The starting design is an antibody Fv, a paired heavy-chain and light-chain variable domain, modelled against a group-specific protein from the Bacillus cereus group. All structures and binding outcomes here are predictions, with no experimental measurements behind them.

Target: MSVKRCLKCEDELDEFGLFNKKSMLAAAEKFKDADEECFNEIKVLALQFANNEICEHCYLKGLSLQTTKLRKKAKLQKVK

Starting design: VH: QVQLQQPGAELVKPGASVRLSCKASGYTFTDHAIYWVRQRPGQGLQSIGGILPENGRTNFNERFKTKATLTVDKSSSIAYLQLNSLTSEDSAVYYCTRAGFDYSYEPTFYWGQGTLVTVSA VL: DIQMTQTTSSLSASLGDRVTISCRASQDIDGLLNWYQQKPDGTVKLLIYYAKRLKSGVSSRFSGSGSGTDYSLTIKNLEQEDIATYFCQQIGYRPLTFGGGTKLEIK

The predicted pose of the binder on its target:
Amino acid sequence: MSVKRCLKCEDELDEFGLFNKKSMLAAAEKFKDADEECFNEIKVLALQFANNEICEHCYLKGLSLQTTKLRKKAKLQKVK
Amino acid sequence: QVQLQQPGAELVKPGASVRLSCKASGYTFTDHAIYWVRQRPGQGLQSIGGILPENGRTNFNERFKTKATLTVDKSSSIAYLQLNSLTSEDSAVYYCTRAGFDYSYEPTFYWGQGTLVTVSA
Amino acid sequence: DIQMTQTTSSLSASLGDRVTISCRASQDIDGLLNWYQQKPDGTVKLLIYYAKRLKSGVSSRFSGSGSGTDYSLTIKNLEQEDIATYFCQQIGYRPLTFGGGTKLEIK
């Protein structure tokens, strides 16, 4: 078996994960009404995770970053 | 609603094995890992390991690799933790948890009520 | 394995107080940290995820902060129902690991 490595951190990829990768791609659609740039990045992360191209840590880190940006944007809109 | 049903207690003798069950309902069983956690009396939580029912792959905390075996029965939506060569040090509450996202895309962990394992001569 | 350390094992406070519970990781976990409440009956409830995000339906008296290796949970306006053990969990690296817990008592 060839060893795949994460595109972001180069750690070895394996088949265990906390999440079914197909489910995470489907779940990304919950952000479709969000900021276009953030939604596009969340879709890219979910696709890379579903295709076994990034590890679960890098997927979660990226998701956390993008959802933080969405929360900040929503907060600024409320002030205005 | 996600539910993880565990039997309340198991009484076992030293040296024996026990197989603990975790019956999952309220979600697609193969979508999320089941992760097992131990809590000895008066102590913190110890991670045992997890299994992804979709493909049967496991990941173990090193100190449990020989103590524990994880399996699933997809048709009944039950995850199993088998503990071998039990000693009094294995007396603890054993929780199953489900990892994964809910409707709000939160990385939620749902917890079973735990099974109290008592190892007694 | 990543070690998660909660240096305070028990903490005593009065109703209405504000308390802060600390959790340290042995390496950077990029904010991938959950906080849980375990009631005396053993029931476990998720309070905070991604270090700072309040779980839906959880009281806003709870908040989380921190980054890198250092994290904290703050409980304001303590109530009797807050008597519990609080523990952190990192979810970024396998195996998943927990802090040792901090038991909160109301005096």

Numbering runs sequentially along each chain, and residues without a chain label belong to the target.

The antibody covers a loop, Asp14 to Asn20, and the helices beside it. Heavy-chain CDR-H1 and CDR-H2 hold the loop around Phe16 and Leu18, while heavy-chain Phe101 in CDR-H3 nestles against Phe19, Met24, Tyr59 and Leu63. The light chain follows a helical face from His57 to Arg71, and its CDR-L3 also reaches the loop.

## Light-chain Gly92

With light-chain glycine 92 changed to glutamate, predicted affinity falls far below that of the current lead, our starting design. This CDR-L3 glycine hydrogen-bonds to His57 through its backbone. The mutant cannot be placed reliably on the target, so we can only infer that the site has little tolerance for a long side chain.

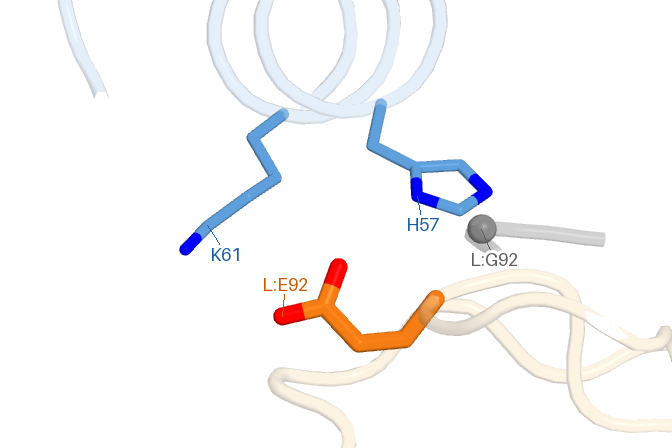
Light-chain glycine 92 to glutamate beside His57 and Lys61, with the old residue gray, the new one orange and target residues blue. Each close-up shows one of several predicted models, with close polar atoms joined by dashes; the description keeps to bonds found in a majority of the models.

## Light-chain Tyr93

Changing light-chain tyrosine 93 to leucine leaves the modelled grip about the same. Tyrosine both rests against His57 and hydrogen-bonds to it. Leucine keeps only the packing, suggesting that the bond adds little.

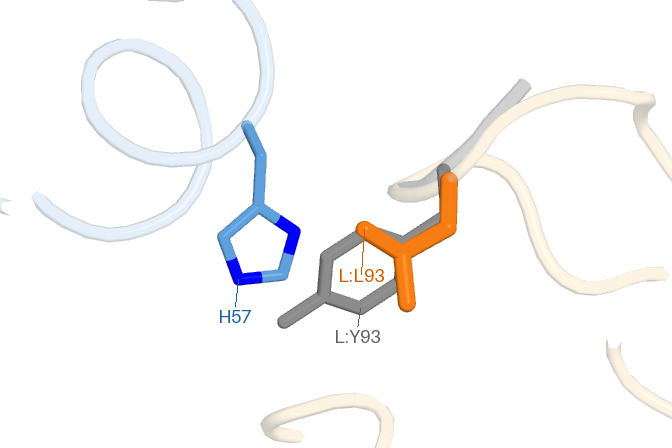
Light-chain tyrosine 93 to leucine, next to His57.

## Heavy-chain Tyr103

The heavy-chain tyrosine 103 to tryptophan mutant has an estimated affinity close to the current lead's. Either ring in this CDR-H3 position only grazes Lys30, so the extra bulk finds no new partner. Light-chain Leu32 also slips off Lys61.

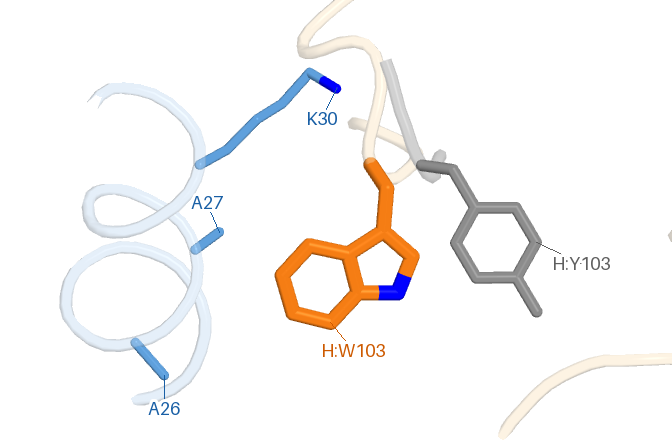
Heavy-chain tyrosine 103 to tryptophan, with Ala26, Ala27 and Lys30.

## Heavy-chain Asn59

With heavy-chain asparagine 59 changed to arginine, predicted affinity holds steady. The arginine preserves this CDR-H2 contact with Phe16 and adds a salt bridge to Asp14. Surface charge pairs often barely repay the cost of shedding water, which may be the case here.

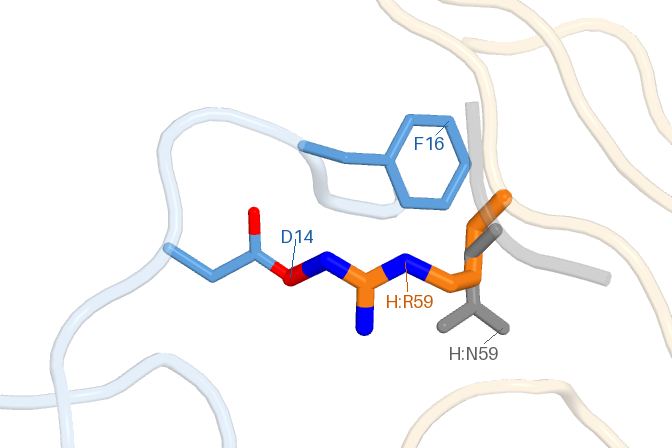
Heavy-chain asparagine 59 to arginine, near Asp14 and Phe16.

## Light-chain Tyr49

Substituting light-chain tyrosine 49 to tryptophan does little to the computed grip. This framework tyrosine merely brushes Arg71, and tryptophan makes no lasting target contact, so little seems to be at stake.

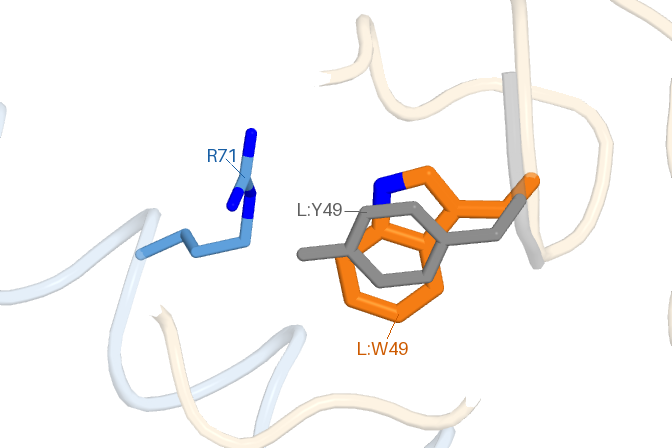
Light-chain tyrosine 49 to tryptophan, beside Arg71.

## Heavy-chain Glu54 and Arg57

Combining heavy-chain glutamate 54 to phenylalanine with heavy-chain arginine 57 to histidine gives an estimated affinity near the current lead's. The phenylalanine leans on Asn20 where glutamate made a hydrogen bond. The histidine stays on Phe16 but gives up arginine's salt bridge to Glu15. CDR-H1 loses its backbone bonds to Leu18 and Asn20, while heavy-chain Leu52 and Asn59 gain packing on Leu18, perhaps compensating.

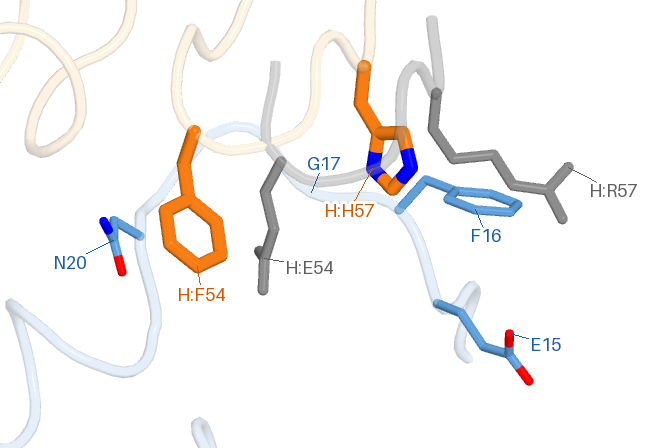
Heavy-chain arginine 57 to histidine and glutamate 54 to phenylalanine, with Glu15, Phe16, Gly17 and Asn20.

## Heavy-chain Gly100

With heavy-chain glycine 100 changed to arginine, predicted affinity barely moves. The glycine skims Phe19, whereas arginine puts a positive charge near the equally positive Lys30. The antibody shifts, again losing those CDR-H1 backbone bonds, and heavy-chain Leu52 settles onto Leu18 and Phe19. The new packing may offset the repulsion.

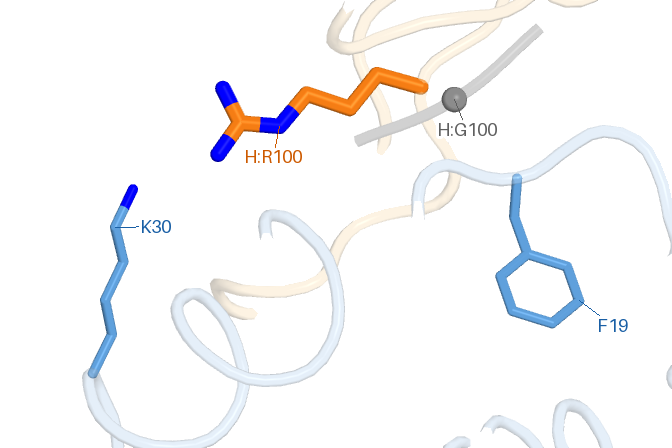
Heavy-chain glycine 100 to arginine, with Phe19 and Lys30.

## Heavy-chain Thr58 and light-chain Tyr93

Adding heavy-chain threonine 58 to arginine and light-chain tyrosine 93 to histidine leaves the modelled grip essentially unchanged. Threonine hardly reaches Phe16, and arginine finds no stable partner. The histidine, like the earlier leucine, lies against His57 without a hydrogen bond, again hinting that packing is enough.

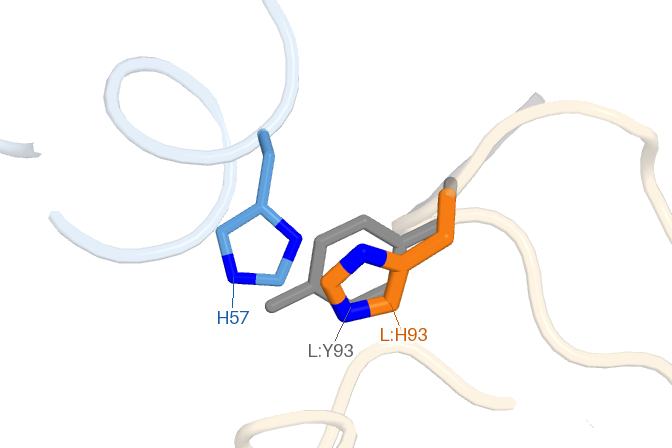
Light-chain tyrosine 93 to histidine, against His57.

## Heavy-chain Asn59 and light-chain Asp30

The mutant with heavy-chain asparagine 59 to isoleucine and light-chain aspartate 30 to arginine has a far lower estimated affinity than the current lead. No dependable binding position emerges. The asparagine originally lies on Phe16, while the CDR-L1 aspartate hydrogen-bonds to His57 and forms a salt bridge with Lys61. Reversing its charge beside that lysine is the likelier culprit, but neither substitution is tested alone.

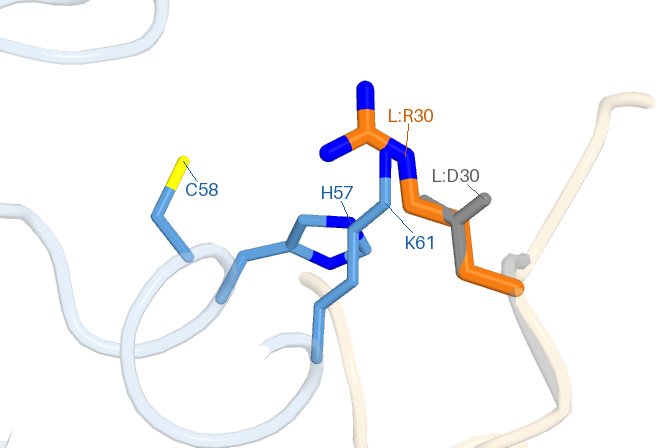
Light-chain aspartate 30 to arginine, laid onto the earlier design's pose, with His57, Cys58 and Lys61.

## Heavy-chain Ala99 and light-chain Tyr50

With heavy-chain alanine 99 changed to isoleucine and light-chain tyrosine 50 to phenylalanine, predicted affinity rises. The alanine touches Leu18, while the larger isoleucine reaches Phe19, plausibly filling out this hydrophobic patch. The CDR-L2 ring stays on Ser64 without its hydroxyl. Light-chain Arg94 trades its bonds to Asp14 and the Phe16 backbone for packing on Leu18. We cannot divide the credit, and both substitutions pass into the current lead.

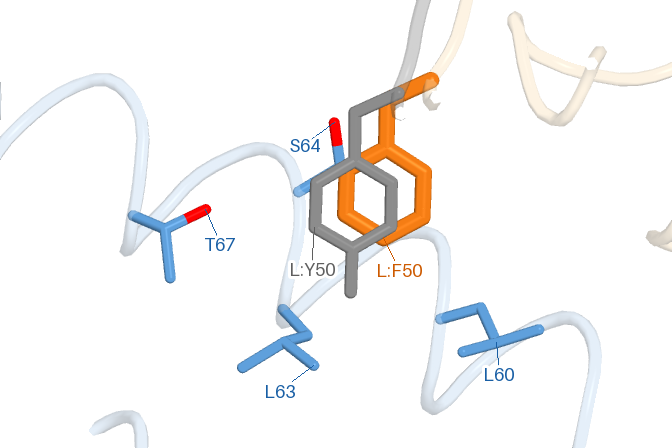
Light-chain tyrosine 50 to phenylalanine, with Leu60, Leu63, Ser64 and Thr67.

## Light-chain Arg53

Changing light-chain arginine 53 to aspartate tightens the computed grip. The CDR-L2 arginine hydrogen-bonds to Thr67, Thr68 and the Ser64 backbone, but sits close to the like-charged Arg71. Aspartate keeps a bond to Thr67 and forms a salt bridge with Arg71, while light-chain Phe50 gains contact with Leu63. Turning repulsion into attraction apparently outweighs the lost hydrogen bonds. The aspartate joins the current lead.

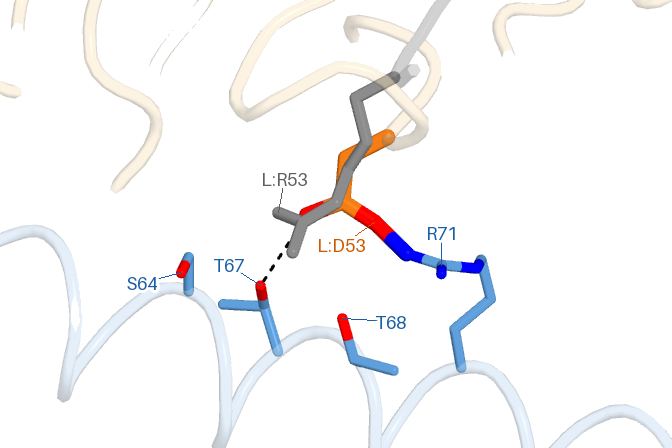
Light-chain arginine 53 to aspartate, with Ser64, Thr67, Thr68 and Arg71.

## Light-chain Gly92 again

The light-chain glycine 92 to glutamine mutant's affinity is estimated to be much lower than the current lead's. Glutamine presses against His57, but the backbone hydrogen bond disappears, and light-chain Asp30 and Leu32 both lose contact with that histidine. Since neutral glutamine fares badly just as glutamate does, crowding or a need for glycine's flexibility seems a better explanation than charge.

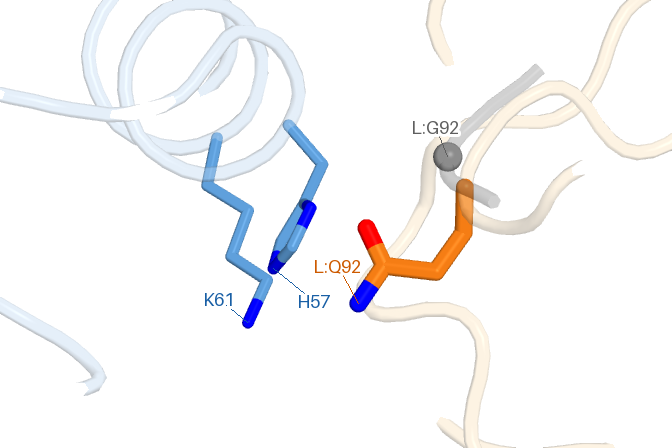
Light-chain glycine 92 to glutamine, beside His57 and Lys61.

## Heavy-chain Tyr35 and Tyr105

With heavy-chain tyrosine 35 changed to proline and heavy-chain tyrosine 105 to leucine, predicted affinity stays level. Proline gives up most of the tyrosine's packing on Leu18. In CDR-H3, leucine keeps the contacts with Ala27 and Phe31 and adds Ile42 and Leu63. Asn20 loses its bond to heavy-chain Glu54 but gains one to heavy-chain Asp31. Gains and losses may simply cancel.

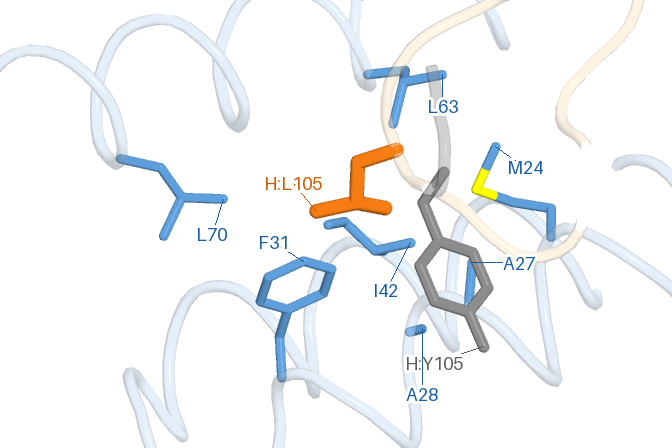
Heavy-chain tyrosine 105 to leucine, among Met24, Ala27, Ala28, Phe31, Ile42, Leu63 and Leu70.

## Heavy-chain Leu52 and Glu54

Making heavy-chain leucine 52 to valine and heavy-chain glutamate 54 to aspartate together leaves the modelled grip much as it was. In the current lead, the leucine only skims Phe16, Gly17 and Asn20, and valine just brushes Gly17. The shorter acid loses its hydrogen bond to Asn20, but the heavy-chain Asp31 backbone gains one, possibly covering the loss.

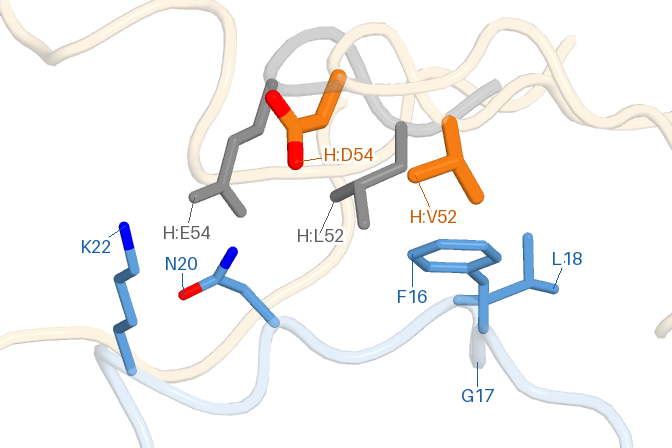
Heavy-chain leucine 52 to valine and glutamate 54 to aspartate, with Phe16, Gly17, Leu18, Asn20 and Lys22.

## Heavy-chain Tyr35

The heavy-chain tyrosine 35 to methionine mutant has a higher estimated affinity than the current lead. Its own contacts do not explain this, since methionine only grazes the Leu18 that tyrosine lay against. Elsewhere, the heavy-chain Phe101 backbone bonds to Ser23 and heavy-chain Tyr103 settles on Ser23 and Ala26, although heavy-chain Glu54 lets go of Asn20. A flexible side chain may help CDR-H3 seat itself, a benefit that rigid proline, tried only in a pair, does not show. The methionine is kept.

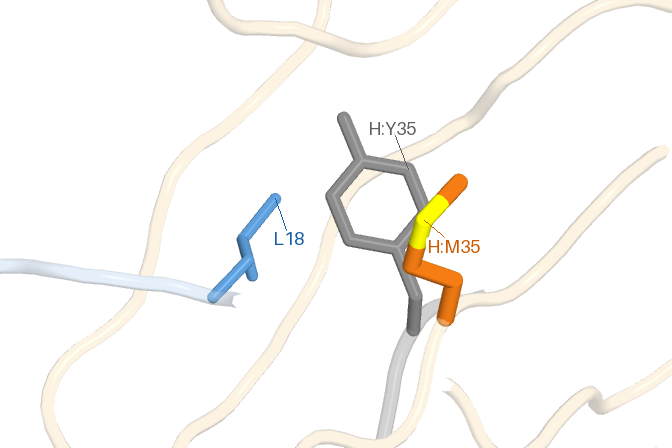
Heavy-chain tyrosine 35 to methionine, next to Leu18.

## What the target wants

The best design overall carries heavy-chain Met35 and Ile99 with light-chain Phe50 and Asp53. It is predicted to bind far better than the start, with a confidently modelled interface.

Final design: VH: QVQLQQPGAELVKPGASVRLSCKASGYTFTDHAIMWVRQRPGQGLQSIGGILPENGRTNFNERFKTKATLTVDKSSSIAYLQLNSLTSEDSAVYYCTRIGFDYSYEPTFYWGQGTLVTVSA VL: DIQMTQTTSSLSASLGDRVTISCRASQDIDGLLNWYQQKPDGTVKLLIYFAKDLKSGVSSRFSGSGSGTDYSLTIKNLEQEDIATYFCQQIGYRPLTFGGGTKLEIK

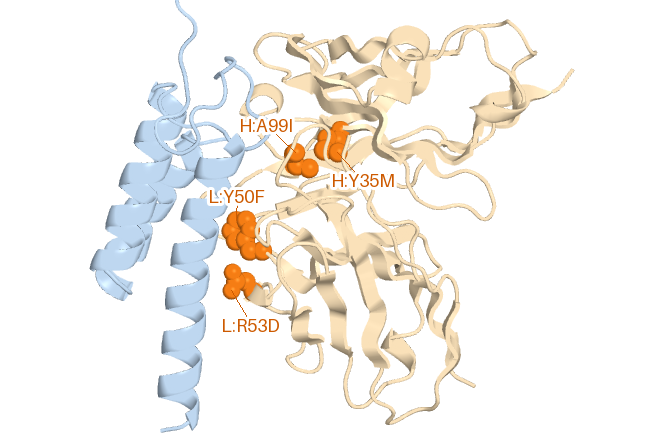
The whole final complex, with the target pale blue, the binder pale orange and side chains that differ from the start as orange spheres.

The predictions favor hydrophobic cover over Phe16, Leu18 and Phe19, supplied in the final design by heavy-chain Leu52, Ile99 and Phe101 and light-chain Leu96. On the helices, heavy-chain Phe101 and Tyr105 and light-chain Phe50 provide nonpolar surface around Met24, Phe31 and Leu63. At heavy-chain position 35, methionine is preferred to tyrosine, probably for indirect reasons.

They also favor acids facing the basic residues: light-chain Asp30 at Lys61 and light-chain Asp53 at Arg71. Light-chain Arg94 supplies the opposite pairing, bridging Asp14 and Glu56 in the final model. His57 is best served by glycine at light-chain position 92, while light-chain position 93 accepts several side chains that pack against it.

The changes to avoid are long side chains at light-chain position 92 and positive charge facing Arg71 or, less certainly, Lys61. Larger rings at the rim and the reshuffling of polar contacts in CDR-H2 bring little predicted gain.